The target is a bacterial YbgC/FadM family acyl-CoA thioesterase: MSRTDFVFPVRIHYEDTDAGGVVYHANYPRYMARTRTECLRELGHELVKLEQDFIFAVRSVSIDFLKPVFLNDLLQVHVTVARKGKTSLDIRHEIYRENIIVCHADVNVAGHVASSFRPQAIPFEVG

The starting nanobody, numbered sequentially along its chain, is: QVQLQESGGGLVQPGGSLRLSCAASGTTVRRSALGWYRQAPGKERELVASIYTGDIIEYAESVEGRFTISRDNVKNTLYLQMNSLKPEDTAMYYCRDFIRNSWGQGTQVTVSS

Predicted structure:
């Protein structure tokens, strides 16, 4: 873990797991999206959709699942803005349990006018 | 450079209390994600308590209700108030800045009658 811009906790609850107590892989993008939302809140941009008619939409996600995660684990979900473009961001996520990386991902998000879903330049500073 | 300096450890009887401090420099505790870890002899280092932006706090199940994490933005210091201490709380305690991936040197807590 060389550089990170933001970290947010996710506690694994029963509803996150299968019958064996292992987190469903489909939940990892949800933890990542929640963390991106909390990152925007920390930067003061939590109301951008309502005030500026702007939304990020995910264009692509690439995820590597490295280790299983279980009920009651506390995850640290990292956000790093790896590349900033005019209308898009490349975001890297790393997810840790304790000091152990359990998952990492690369996500491309693009800015849009929320009401029309037309492409739009990002109207605020990131990173 | 981020530097973290723990203090406040010591020897205490079961049921006693201690307050650990982690003085930070090169970073501010106000907006950082910080945690307390402990390592007992022969065991892996484990996360005990953590505090995130918006003062979102998480505890390990083994310490919840007994330990309290907090920060003082004026003194730029992270704290761990440890109450109702048990022998199994005996460990070297470390503070960590998750953003900078920085660790303190540790302070020893020993709970023994």
């Amino acid at each position: 873990m060389s550089r990170t811009d933001f970290v947010f906790p996710v506690r694994i609850h029963y509803e996150d797991t299968d019958a064996g107590g292992v987190v469903y892989h489909a939940n990892y993008p949800r933890y990542m999206a929640r963390t991106r939302t909390e990152c925007l809140r920390e930067l003061g941009h939590e109301l951008v959709k309502l005030e500026q008619d702007f939304i990020f939409a995910v264009r692509s996600v690439s995820i590597d699942f490295l280790k299983p995660v279980f009920l009651n684990d506390l995850l640290q979900v990292h956000v790093t803005v790896a590349r900033k473009g005019k209308t898009s961001l490349d975001i890297r996520h790393e997810i840790y349990r304790e000091n152990i990386i359990v998952c990492h991902a690369d996500v491309n998000v693009a800015g849009h006018v929320a009401s029309s879903f037309r492409p739009q330049a990002i109207p605020f500073e990131v990173g | 450079q981020v530097q973290l300096q723990e203090s406040g450890g010591g020897l205490v009887q079961p049921g006693g209390s201690l307050r650990l401090s982690c003085a930070a420099s090169g970073t501010t505790v106000r907006r950082s994600a910080l945690g307390w870890y402990r390592q007992a002899p022969g065991k892996e280092r484990e996360l005990v308590a953590s505090i995130y932006t918006g003062d979102i706090i998480e505890y390990a199940e083994s310490v919840e209700g007994r330990f309290t994490i907090s920060r003082d933005n004026v003194k730029n210091t992270l704290y761990l108030q440890m109450n109702s201490l048990k022998p199994e709380d005996t460990a070297m305690y470390y503070c960590r800045d998750f953003i900078r991936n920085s660790w303190g040197q540790g302070t020893q807590v020993t709970v023994s009658s």

All structures and outcomes here are computer predictions, with no binding measured.

In CDR3, the nanobody's Phe98 only grazes target Met1, Thr4, Val7 and His78. What does Phe98Gly do?

Result: The variant comes out behind its parent, the best design so far, and cannot be placed reliably. Glycine may remove useful bulk or loosen the loop.

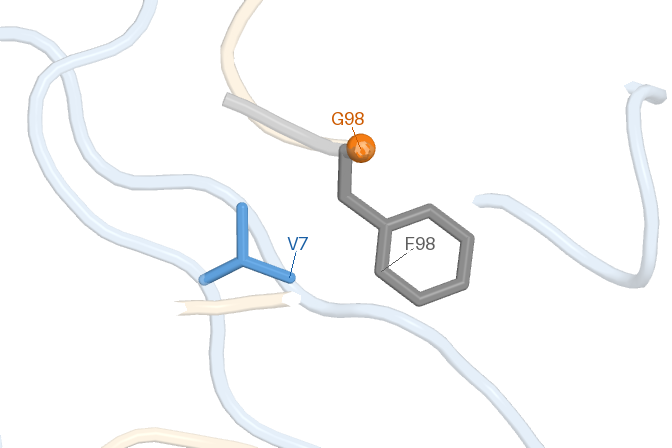
Phe98Gly near target Val7, overlaid on the parent's pose, with the old side chain gray, the new residue orange and the target blue. Here and below, any dashes link polar atoms that lie close in one sampled model; a bond that most other predictions lack is treated as absent in the text.

Thr53 in CDR2 rests against target Phe6 and Glu42. How does Thr53Ile fare?

Result: It falls behind in the prediction, with an uncertain pose. A larger, wholly nonpolar side chain probably sits poorly beside the glutamate.

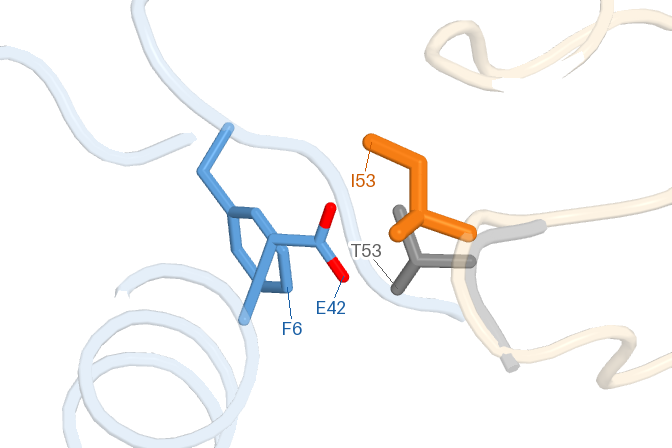
Thr53Ile with target Phe6 and Glu42, overlaid on the parent's pose.

Ile99 in CDR3 lies against target Thr4, Phe6 and Val7. What follows from Ile99Leu?

Result: This variant comes out behind, without a dependable binding mode. Leucine is equally large but branches farther out, which may crowd this spot.

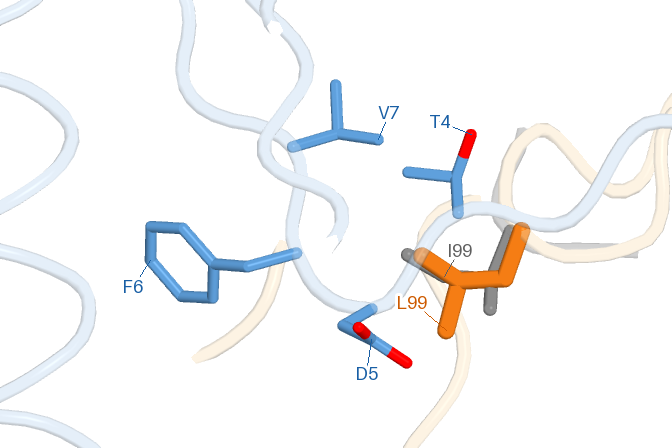
Ile99Leu with target Thr4, Asp5, Phe6 and Val7.

What if the lightly engaged Phe98 is changed by Phe98Met?

Result: The variant comes out far ahead and becomes the parent. Met98 packs against target Val7 and Gln76, while the nanobody's Thr53 gains contact with target Phe8 and trades packing on Glu42 for a hydrogen bond. Flexible methionine plausibly fits a surface that the rigid ring skims and glycine cannot reach.

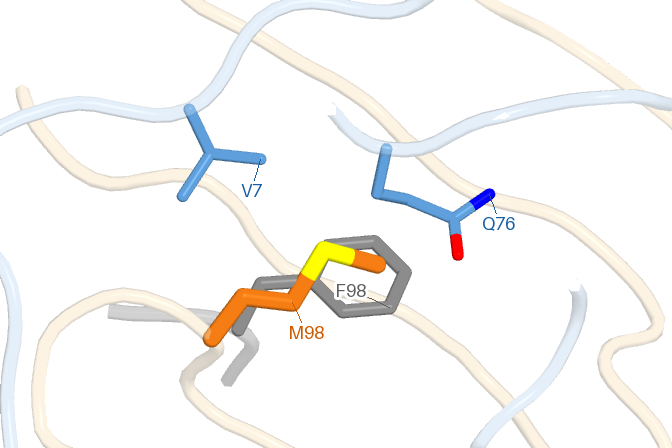
Phe98Met with target Val7 and Gln76.

Ser50 in CDR2 just brushes target Leu74. How does Ser50Asp compare?

Result: The prediction puts it far behind and settles on no clear pose. Holding a charge beside a hydrophobic leucine is likely costly.

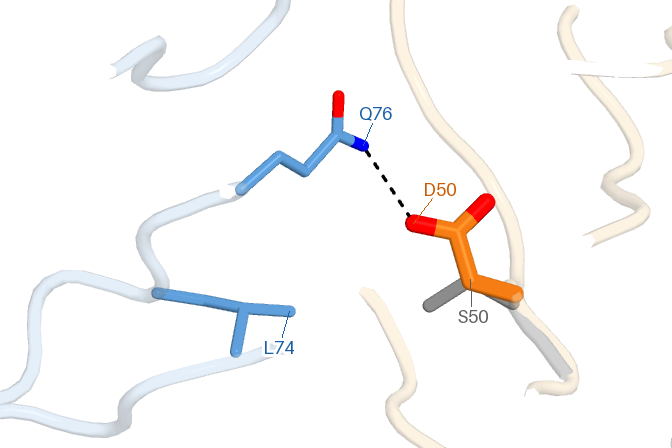
Ser50Asp with target Leu74 and Gln76.

Tyr52 in CDR2 covers target Val7, Phe8 and Pro9. What happens with Tyr52Phe?

Result: The variant lands far behind, its placement uncertain. Only the hydroxyl is removed, suggesting that it matters, although this parent shows no hydrogen bond from Tyr52 to explain why.

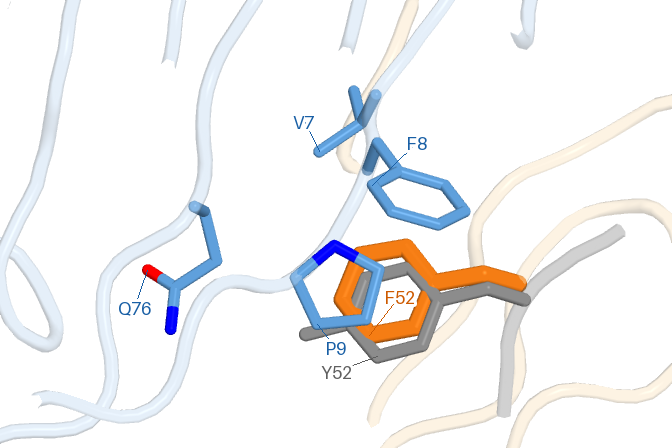
Tyr52Phe with target Val7, Phe8, Pro9 and Gln76.

Arg96 at the base of CDR3 hydrogen-bonds to target Asn99. What is the effect of Arg96Phe?

Result: It comes out ahead and is the new parent. Phe96 makes only slight contact with target Asn99. The nanobody's Tyr52 gains a hydrogen bond to target Gln76, while Thr53 loses its Phe8 packing and Glu42 bond. The benefit may be indirect, as the local contacts do not explain it.

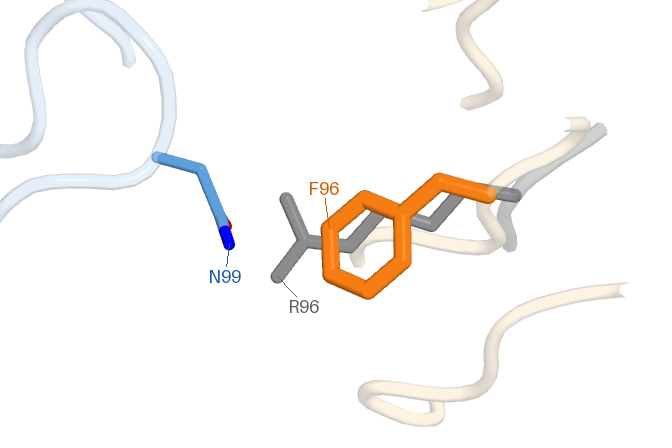
Arg96Phe with target Asn99.

Tyr52 now packs against target Val7, Pro9 and Gln76, and hydrogen-bonds to the last. How does Tyr52Asn do?

Result: This variant trails far behind, and the model is unsure where it sits. Asparagine is polar but presumably lacks tyrosine's reach and broad packing surface.

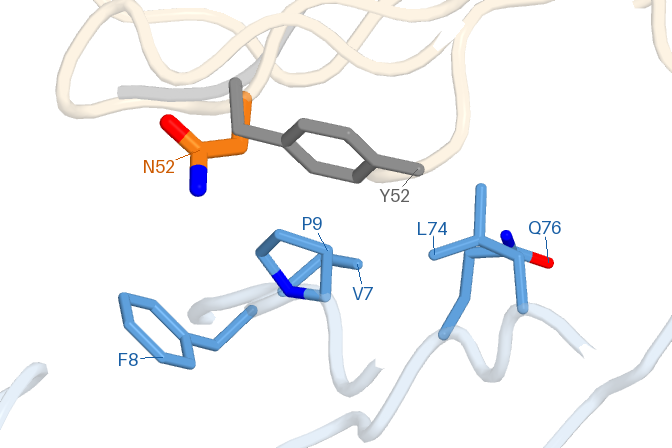
Tyr52Asn with target Val7, Phe8, Pro9, Leu74 and Gln76, overlaid on the parent's pose.

With those same Tyr52 contacts in place, what does Tyr52Phe do to this parent?

Result: It comes out far behind. The ring still meets target Val7 and Pro9 but loses Gln76. In the nanobody, Tyr59 also loses its backbone hydrogen bond to target Arg11, and Trp103 its packing on target Asn99. The hydroxyl may help align the wider interface.

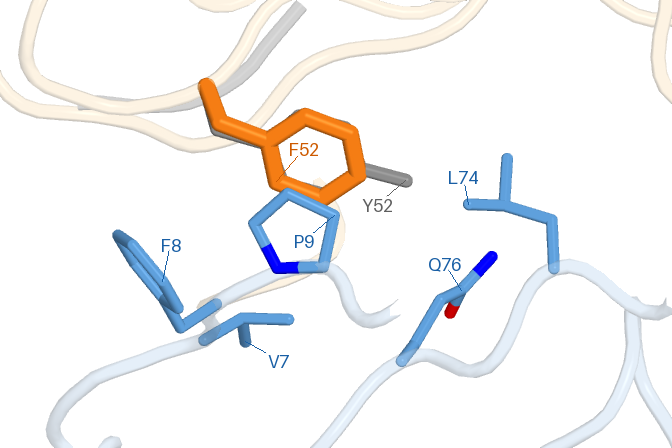
Tyr52Phe with target Val7, Phe8, Pro9, Leu74 and Gln76.

Ile99 packs against target Phe6 and Val7 and shares a backbone hydrogen bond with Thr4. Where does Ile99Ala land?

Result: Ahead in the prediction, so it becomes the parent. Ala99 merely skims target Val7 and His78, but the nanobody's Arg31 gains packing on target Glu42, and Thr53 recovers its Phe8 contact and Glu42 bond. Less bulk may let the other loops settle, consistent with leucine's earlier setback.

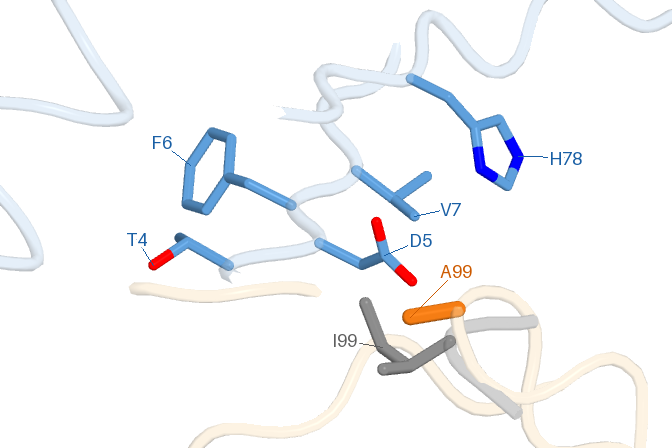
Ile99Ala with target Thr4, Asp5, Phe6, Val7 and His78.

In this parent, Tyr52 lies against target Pro9 and Gln76, still hydrogen-bonded to the glutamine. How does Tyr52Phe fare here?

Result: Once again it is far behind. Phe52 contacts target Phe8 and Pro9 but not Gln76. The nanobody's Leu47 gains packing on target Glu98, while Met98 loses target Val7. Ring packing alone seems insufficient.

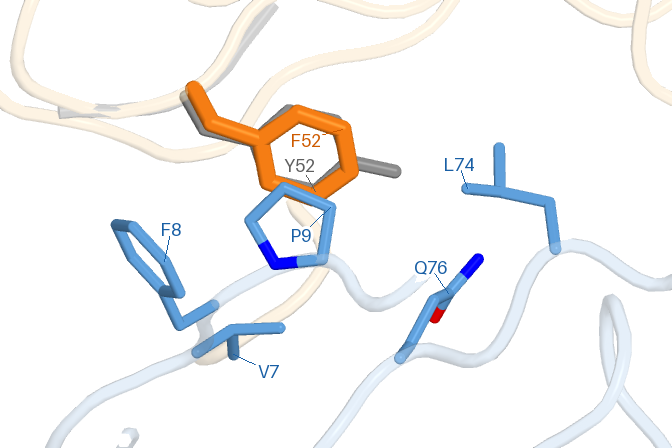
Tyr52Phe with target Val7, Phe8, Pro9, Leu74 and Gln76.

Arg31 in CDR1 packs against target Glu42 and forms a salt bridge with it. What comes of Arg31Lys?

Result: The two come out about level, and the parent is kept. Lys31 has only marginal contact with Glu42, so the salt bridge may contribute little, or a nearby positive charge may suffice.

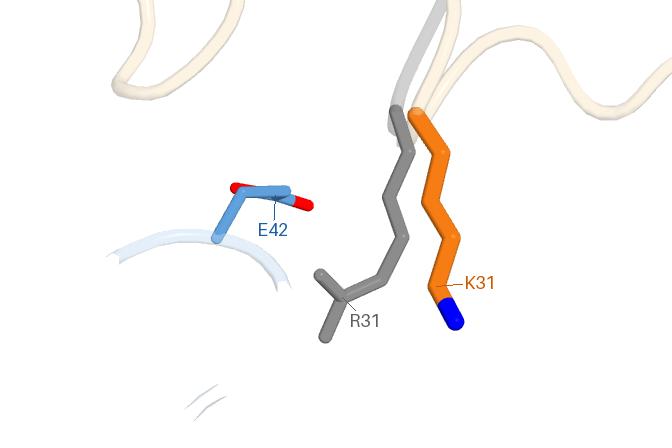
Arg31Lys with target Glu42.

Ile56 in CDR2 leans on target Phe8. What does Ile56Tyr change?

Result: The variant comes out behind. Tyr56 still packs on Phe8, so the contacts offer no explanation; the compact aliphatic shape may simply fit better.

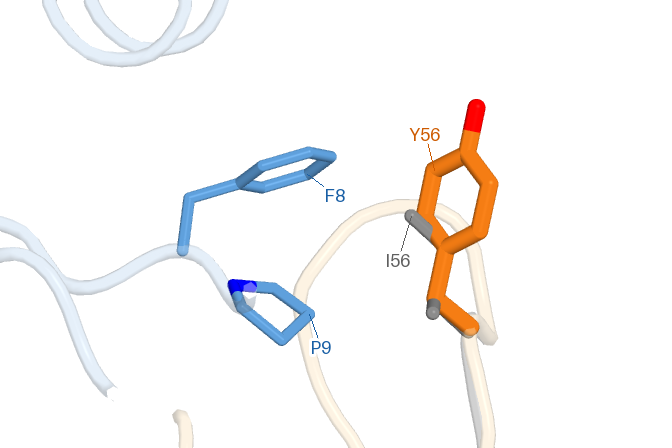
Ile56Tyr with target Phe8 and Pro9.

Thr53 now packs against target Phe6 and Phe8 and hydrogen-bonds to Glu42. How does Thr53Leu compare?

Result: It drops far behind in the prediction. Leu53 touches Phe6 and Glu42 but loses Phe8 and the hydrogen bond, and the nanobody's Arg31 loses both its packing and its salt bridge with Glu42. As with isoleucine, nonpolar bulk appears unsuited to this acidic neighbor.

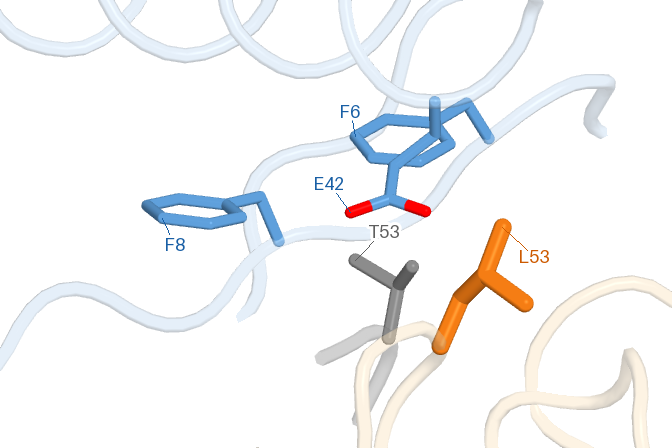
Thr53Leu with target Phe6, Phe8 and Glu42.

Glu58 in CDR2 forms a salt bridge with target Arg11 and packs against Leu74. What happens with Glu58Leu?

Result: This variant comes out behind. Leu58 packs on target Pro9 and Leu74, but the salt bridge is gone, and the nanobody's Tyr52 no longer packs on target Gln76. Hydrophobic contact apparently cannot replace the charge pair.

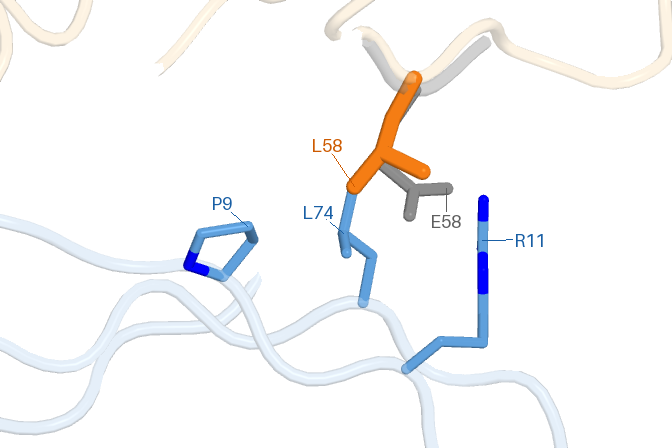
Glu58Leu with target Pro9, Arg11 and Leu74.

Tyr52 in the parent packs on target Pro9 and Gln76 and hydrogen-bonds to Gln76. What is the outcome of Tyr52Ile?

Result: The prediction leaves it far behind, with no trustworthy pose. Isoleucine has neither ring nor hydroxyl, and the substitutions here together suggest that both are needed.

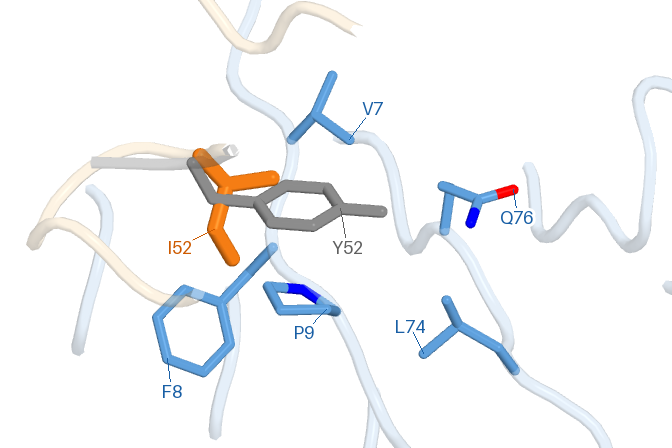
Tyr52Ile with target Val7, Phe8, Pro9, Leu74 and Gln76, overlaid on the parent's pose.

The best design is Arg96Phe/Phe98Met/Ile99Ala, which comes out far ahead of the start and has a confidently predicted interface: QVQLQESGGGLVQPGGSLRLSCAASGTTVRRSALGWYRQAPGKERELVASIYTGDIIEYAESVEGRFTISRDNVKNTLYLQMNSLKPEDTAMYYCFDMARNSWGQGTQVTVSS

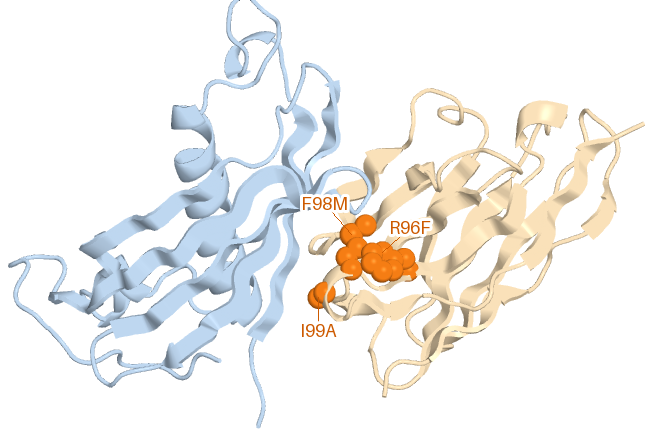
The final complex, with the target pale blue, the nanobody pale orange and the changed side chains as orange spheres.

On this target, the predictions favor a binder whose CDR2 covers the strand from Phe6 to Arg11 and neighboring Leu74 and Gln76. They favor tyrosine at binder position 52, packing on target Pro9 and bonding to Gln76; small, polar threonine at 53 beside target Glu42; isoleucine at 56 against target Phe8; and glutamate at 58 opposite target Arg11. Arginine and lysine do about equally well at binder position 31. In CDR3, they prefer methionine at 98 against target Val7 and Gln76, phenylalanine at 96 against target Asn99, and little bulk at 99. Backbone hydrogen bonds from the binder's Leu47 and Tyr59 to target Glu98 and Arg11, respectively, also feature, though neither position was varied.

The predictions argue against replacing the binder's Tyr52, and against aspartate at 50, larger hydrophobic residues at 53, tyrosine at 56, loss of the charge at 58, glycine at 98 and leucine at 99.